# Designing an antibody against a Corallincola DUF2492 protein

The binder covers a mostly helical surface of the DUF2492 family protein from Corallincola, where nonpolar side chains lie between arginines and acidic loops. All structures and binding effects described here are computed, and none is measured.

Target: MTSIHGHKVLELILSSAPNQSLTELRQLVINNFGADAIYHTCSESDMDLDSLLAFFVARGKVAGDDGALNVDETKICQHH

Starting antibody Fv: VH: EVQLVESGGGLVQPGGSLRLSCAASGYTFTDNYINWVRQAPGKGLEWVGWIDTGTGETTYAADFKRRFTFSLDTSKSTAYLQMNSLRAEDTAVYYCAKMEFIYSIARKEGDVWGQGTLVTVSS VL: DIQMTQSPSSLSASVGDRVTITCSASQDIIKVLNWYQQKPGKAPKVLIYFASKLQSGVPSRFSGSGSGTDFTLTISSLQPEDFATYYCQQDLNLKSTFGQGTKVEIK

The predicted pose of the binder on its target:
């Protein structure tokens, strides 16, 4: 079971249509990595998709209101 | 172990000012956020905002931005809530709380709350 | 800002009853929802975090479920010490919001 780094997910989101909802982001990620994939970041491991998305929003890596979510490229490599 | 103790509450007239203190112990003060939450008598919990004790960054709920200011004295492991232009509706118990923001499968260690300090705004 | 609507605002129940409290968010908050218990004169205490995870030291009769916008706290068999007020809280965007609370009283 190989864990997928969150940077790959951010790159996927960035390369997709802008201004997405959380529902659309879930579908995008599931379509590319599968519904049962496990994720990690530099600071967290063993994350499911909802944990990863919550982490991205909390750390400002994905910003905006639901339906207007975009990756903040200035925060992709930050740790906390 | 980890403790937060609020102080500085009391009776104040409308239009007055009051500074609350939140003294922290039992952990590295600069590694976390201090949240302020208030509760008017017989009412629910209302988030006031937080301060990042390492960076000094602050965020306020919209209703408090103009009248309430957070600050720190890291040498005393203490956070402050300065309240100005106080109104009757500001009467509440004020809590400070250490709330950890961990979303992964990792366990949340749990919140640490103070016991609260009562602010009464009355003529 | 994200609004949290809790239902019911109060309820009366007997020891042994199954109690269900709901919380609805004005937008998708994923699973970033906590449940708190507060007894009179005391600070709130977290019971459930991340919608369904039981905080250490909390009895297993408490459970949480839901994701997105609709969330539920369940007490499977109410005990005398469970008469308290319960709050949901979202914390997705670091701008926390509490529900208005649900008071659980003795019937």
């Amino acid at each position: 079971m190989t864990s997928i780094h969150g940077h790959k997910v951010l790159e996927l989101i960035l390369s997709s249509a802008p201004n997405q909802s959380l529902t659309e982001l879930r579908q995008l990620v599931i379509n590319n990595f599968g519904a049962d994939a496990i994720y990690h970041t530099c600071s967290e491991s063993d994350m499911d998709l909802d944990s990863l998305l919550a982490f991205f929003v909390a750390r400002g890596k994905v910003a905006g209101d639901d339906g207007a979510l975009n990756v903040d490229e200035t925060k992709i490599c930050q740790h906390h | 172990e980890v403790q937060l103790v609020e102080s500085g509450g009391g009776l104040v007239q409308p239009g007055g000012s009051l500074r609350l203190s939140c003294a922290a112990s039992g952990y590295t003060f600069t590694d976390n956020y201090i949240n302020w939450v208030r509760q008017a008598p017989g009412k629910g919990l209302e988030w006031v905002g937080w301060i990042d004790t390492g960076t000094g960054e602050t965020t306020y709920a919209a209703d408090f931005k103009r009248r309430f200011t957070f600050s720190l004295d890291t040498s005393k492991s203490t956070a402050y809530l300065q309240m100005n232009s106080l109104r009757a509706e500001d009467t509440a118990v004020y809590y400070c709380a250490k709330m950890e923001f961990i979303y992964s499968i990792a366990r949340k260690e749990g919140d640490v709350w103070g016991q609260g300090t009562l602010v009464t705004v009355s003529s | 800002d994200i609004q949290m609507t809790q239902s019911p605002s109060s309820l009366s129940a007997s020891v042994g009853d199954r109690v269900t409290i709901t919380c609805s968010a004005s937008q998708d908050i994923i699973k970033v929802l906590n449940w708190y218990q507060q007894k009179p004169g005391k600070a709130p205490k977290v019971l459930i975090y991340f919608a369904s995870k039981l905080q250490s030291g909390v009895p297993s009769r408490f459970s949480g479920s839901g994701s997105g916008t609709d969330f539920t706290l369940t007490i499977s068999s109410l005990q005398p010490e469970d008469f308290a007020t319960y709050y949901c809280q979202q914390d997705l965007n670091l701008k926390s919001t509490f529900g208005q609370g649900t008071k659980v009283e003795i019937k």

Numbering is sequential along each chain, and binder residues are marked heavy or light. Each candidate is built from and compared with the running best, initially the starting antibody.

## The acidic loop and helical face

Q: Heavy S104 hydrogen-bonds to target E44. What does S to M at position 104 do?

A: It ranks about level, so the running best stays. Methionine only grazes target E44, suggesting that this hydrogen bond contributes little here.

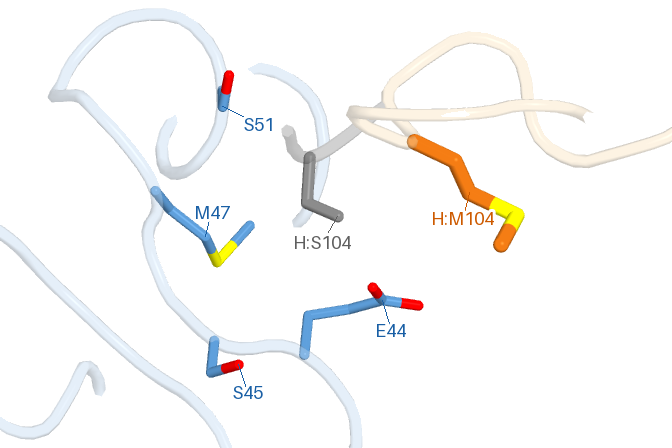
Heavy S (gray) to M (orange) at position 104, with target E44, S45, M47 and S51 (blue). The close-ups each come from a single predicted structure, whose polar contacts are dashed; the text goes by what most predictions agree on, which may be fewer bonds.

Q: Light D28 contacts target L22 and salt-bridges to R26, near the like-charged D66; light I30 rests against target L22, D50, L53 and A54. How do light D to F at position 28, light I to V at 30 and heavy S to G at 104 fare?

A: The candidate ranks lower, with no reliable pose. Losing the salt bridge is one possible cause.

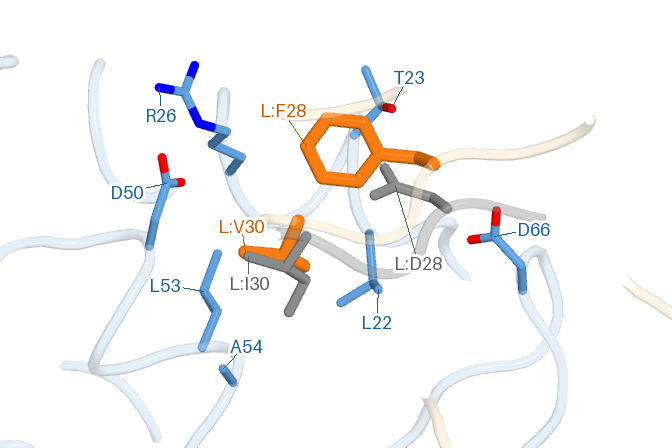
Light D to F at position 28 and I to V at 30, near target L22, R26 and L53.

Q: Light F50 lies against target D50 and S51. What about F to W at position 50?

A: The replacement is computed to be favorable and joins the running best. Tryptophan keeps both contacts and reaches target A54, probably burying more of the helix.

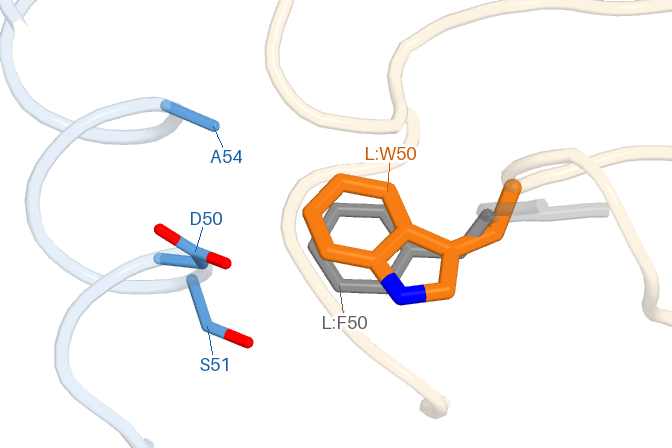
Light F to W at position 50, with target D50, S51 and A54.

## Around light CDR3

Q: Light N93 skims target V57. How does N to L at position 93 rank?

A: Far lower, and its placement is uncertain. Although leucine could suit a neighboring valine, this site may need a polar tip.

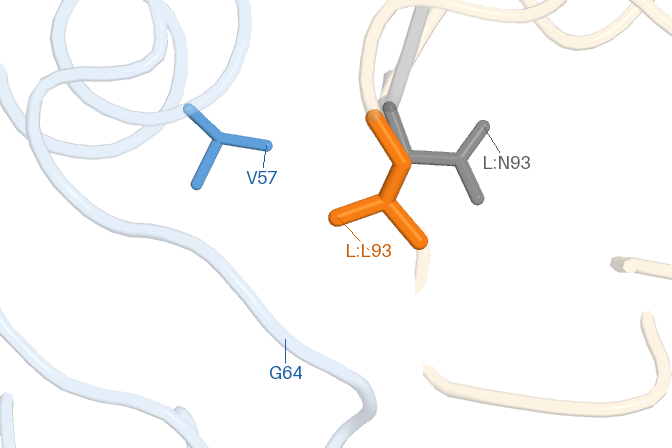
Light N to L at position 93, with target V57 and G64.

Q: Light L92 touches target A54 and V57, and light L94 touches target A58. What follows light I to F at position 30, L to M at 92 and L to I at 94?

A: Predicted binding is far worse, without a dependable pose. The ring may crowd light position 30, though its effect is not isolated.

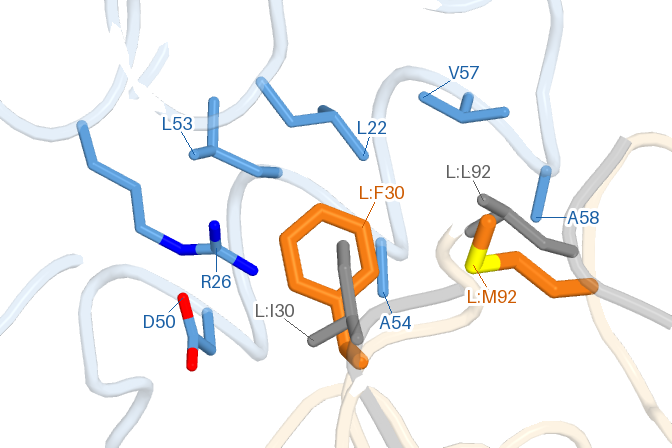
Light I to F at position 30 and L to M at 92, near target L22, A54 and V57.

Q: Along the same helical patch, what of light I to Y at position 30, N to S at 93 and L to I at 94?

A: These are computed to be strongly unfavorable, and the contacts are unresolved. An aromatic at light 30 and isoleucine at light 94 both recur, so either could be responsible.

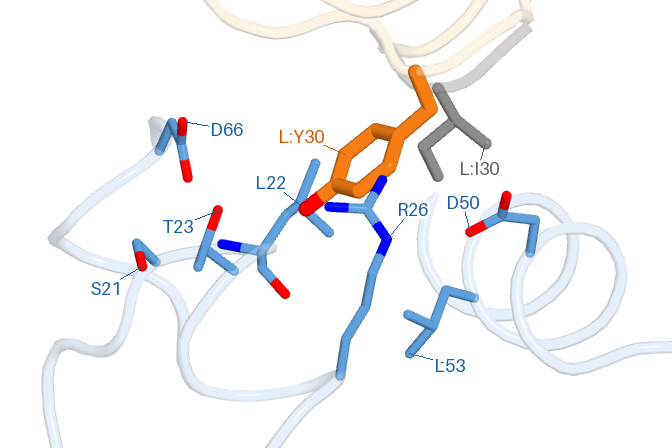
Light I to Y at position 30, overlaid on the earlier pose near target L22 and L53.

## Heavy CDR3 and its surroundings

Q: Heavy Y103 contacts target F55 and A58, hydrogen-bonds to R59 and makes a backbone hydrogen bond with S51, which heavy I105 brushes. What happens with heavy Y to V at position 103, heavy I to R at 105 and light W to F at 50?

A: The candidate ranks far lower. Heavy V103, S104 and R105 meet target E44, M47 and S45 respectively, while light F50 leaves target D50 and light L92 leaves target A54. Reduced aromatic coverage probably outweighs the new loop contacts.

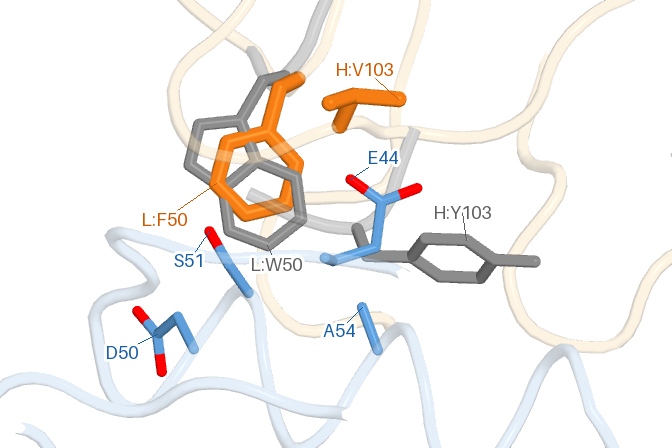
Heavy Y to V at position 103 and light W to F at 50, near target E44 and S51, with the old binder overlaid on the new pose.

Q: Heavy F101 has no lasting target contact. How does heavy F to I at position 101 combine with heavy Y to F at 103 and, beside target V57, light N to K at 93?

A: It is predicted to bind better and becomes the running best. Light K93 lies along target V57, hydrogen-bonds to the G64 backbone and salt-bridges to D65. Heavy F103 loses target R59 but gains A54, which light L92 releases. Lysine's charged tip, which leucine lacks, plausibly helps, but the credit cannot be divided.

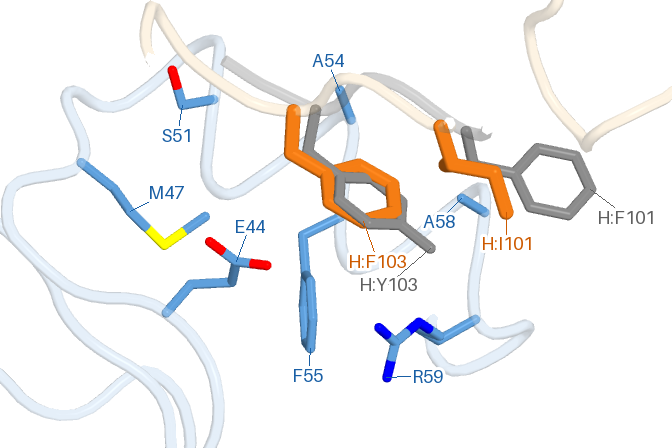
Heavy Y to F at position 103 and F to I at 101, with target A54, F55 and R59.

Q: Heavy I102, heavy G110 and light D91 make no persistent target contact. What comes of heavy I to K at position 102, heavy G to F at 110 and light D to N at 91?

A: The candidate ranks higher and is carried forward. None of the three gains a steady contact, but the pose shifts. Heavy S104 and I105 gain hydrogen bonds to target E44, and heavy I105 settles against target S51, while heavy F103 loses contacts with target S51, A54 and F55. The benefit seems indirect.

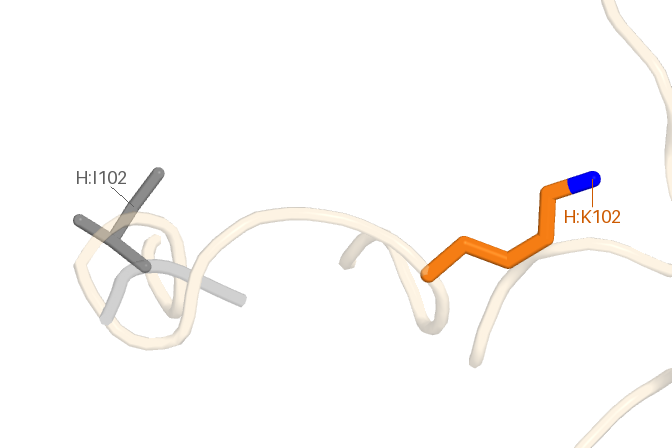
Heavy I to K at position 102, with the old binder overlaid on the new pose and no target residue nearby.

Q: Heavy I105 now touches target S51, A54 and F55, with a backbone hydrogen bond to E44; heavy K108 has no steady target partner. What about heavy I to F at position 105 and K to M at 108?

A: The pair is computed to be favorable and enters the running best. Heavy F105 holds no lasting contact, and heavy M108 only grazes target A58. However, heavy Y33 now hydrogen-bonds to target R59, and heavy F103 gains packing and a backbone hydrogen bond with target E44. The loop may have resettled.

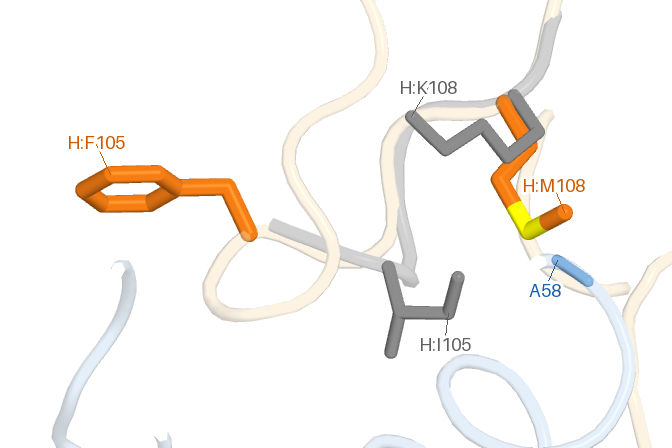
Heavy I to F at position 105 and K to M at 108, near target A58, with the old binder overlaid on the new pose.

## The CDR1 loops and their neighbors

Q: With heavy Y33 bonded to target R59, how do heavy Y to D at position 33, light I to Y at 30 and light W to F at 50 fare?

A: They rank far lower, with no trustworthy placement. Disturbing three contact sites at once obscures the cause.

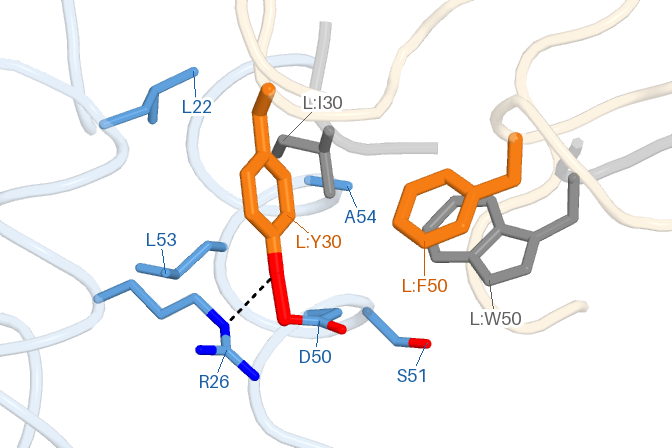
Light I to Y at position 30 and W to F at 50, near target L22, D50 and A54.

Q: Heavy S104 hydrogen-bonds to target E44, light Q27 to the target D66 backbone, and light V32 brushes target A54. What follows heavy S to G at position 104, light Q to G at 27 and light V to H at 32?

A: The candidate is predicted to bind far worse, its pose unsettled. The glycines remove side-chain hydrogen bonding and may loosen both loops.

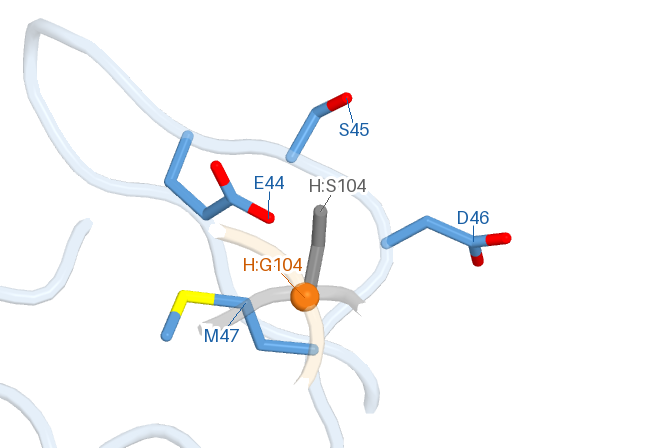
Heavy S to G at position 104, with target E44 through M47.

Q: Heavy F103 now spans target E44, S51, A54, F55, A58 and R59. What of heavy F to Q at position 103 with, beside target L22, light D to Y at 28 and I to L at 30?

A: It ranks lower. Heavy Q103 merely skims target E44. Light Y28 trades the salt bridge for packing against target L22, T23 and R26, while light L30 keeps isoleucine's partners. Heavy Y33, heavy S104 and light Q27 lose hydrogen bonds, and new packing elsewhere apparently cannot compensate.

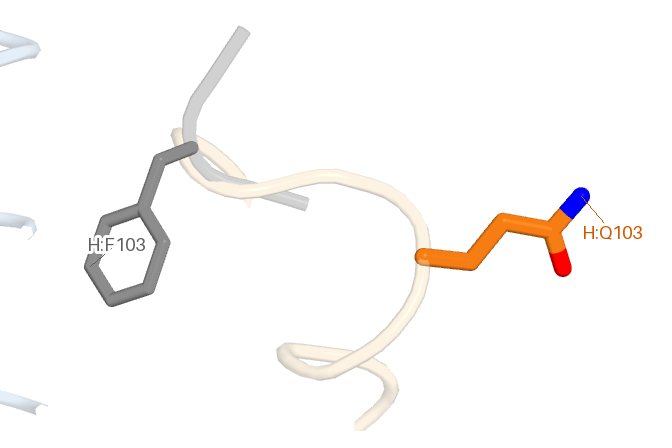
Heavy F to Q at position 103, with the old binder overlaid on the new pose and no target residue nearby.

Q: Light L92 rests on target V57. How does light L to F at position 92 fare alongside light I to W at 30 and heavy S to N at 104?

A: The set is computed to be strongly unfavorable, leaving the pose in doubt. The added rings may overcrowd the helical face.

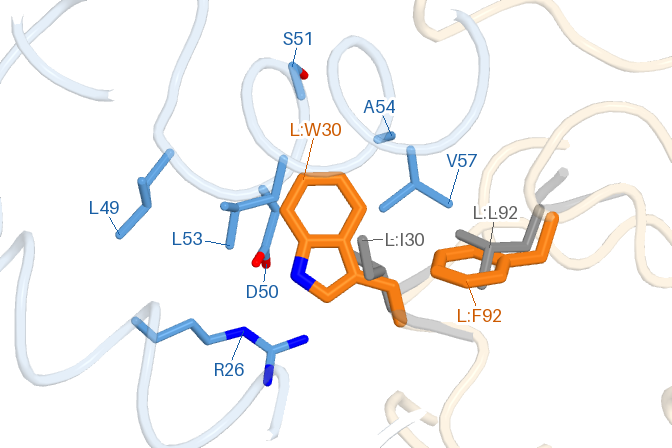
Light I to W at position 30 and L to F at 92, overlaid on the earlier pose near target L53, A54 and V57.

Q: Heavy Y33 and F103 both meet target R59, and light D28 pairs with target R26. What about heavy Y to F at position 33, heavy F to M at 103 and light D to K at 28?

A: Predicted binding is far worse, and no clear pose emerges. Lysine may repel target R26, and the lost hydroxyl and ring could also matter.

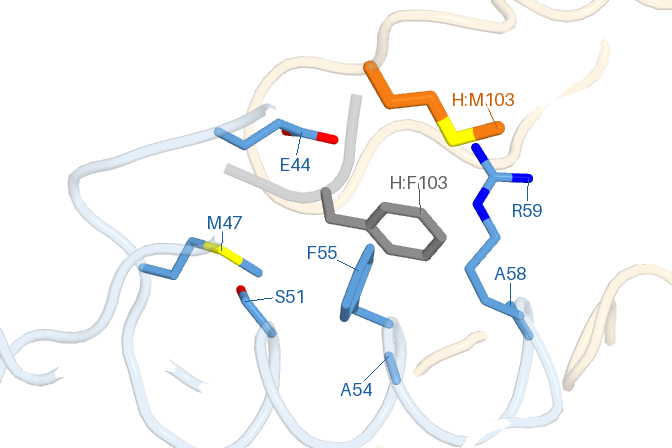
Heavy F to M at position 103, overlaid on the earlier pose near target E44, F55 and R59.

Q: Light K31 grazes target D50, which light I30 also contacts. What do light I to Y at position 30 and K to L at 31 do?

A: They rank far lower, with uncertain contacts. Crowding at light 30 would again fit, though losing a positive charge near target D50 may contribute.

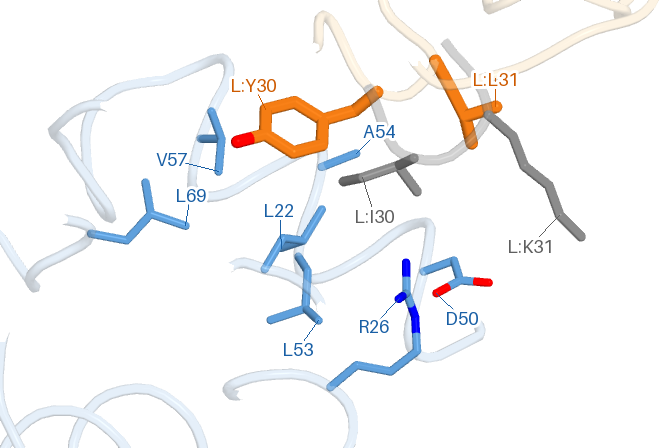
Light I to Y at position 30 and K to L at 31, near target L22, D50 and L53.

## The whole interface

The overall best is the candidate that introduces heavy F105 and M108, and it ranks far higher than the start. It also carries heavy I101, K102, F103 and F110, and light W50, N91 and K93.

Final design: VH: EVQLVESGGGLVQPGGSLRLSCAASGYTFTDNYINWVRQAPGKGLEWVGWIDTGTGETTYAADFKRRFTFSLDTSKSTAYLQMNSLRAEDTAVYYCAKMEIKFSFARMEFDVWGQGTLVTVSS VL: DIQMTQSPSSLSASVGDRVTITCSASQDIIKVLNWYQQKPGKAPKVLIYWASKLQSGVPSRFSGSGSGTDFTLTISSLQPEDFATYYCQQNLKLKSTFGQGTKVEIK

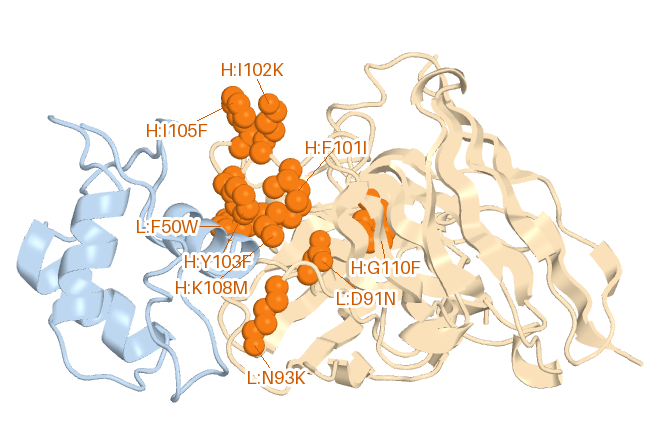
The final complex, with the target pale blue, the binder pale orange and changed side chains as orange spheres.

The predictions favor aromatic coverage of the target helix from D50 to R59, through heavy F103 and light W50, the only replacement favorable in isolation. Aliphatic light I30, L92 and L94 complete the nonpolar center. Around it, they favor polar partners: light D28 for target R26, light K93 for target D65, light Q27 for the target D66 backbone, heavy Y33 for target R59 and heavy S104 for target E44. Residues without direct contacts may help position these groups.

The predictions disfavor leucine at light 93. On evidence from combined replacements only, they also disfavor aromatics at light 30, removing the acid at light 28 and giving up the ring at heavy 103.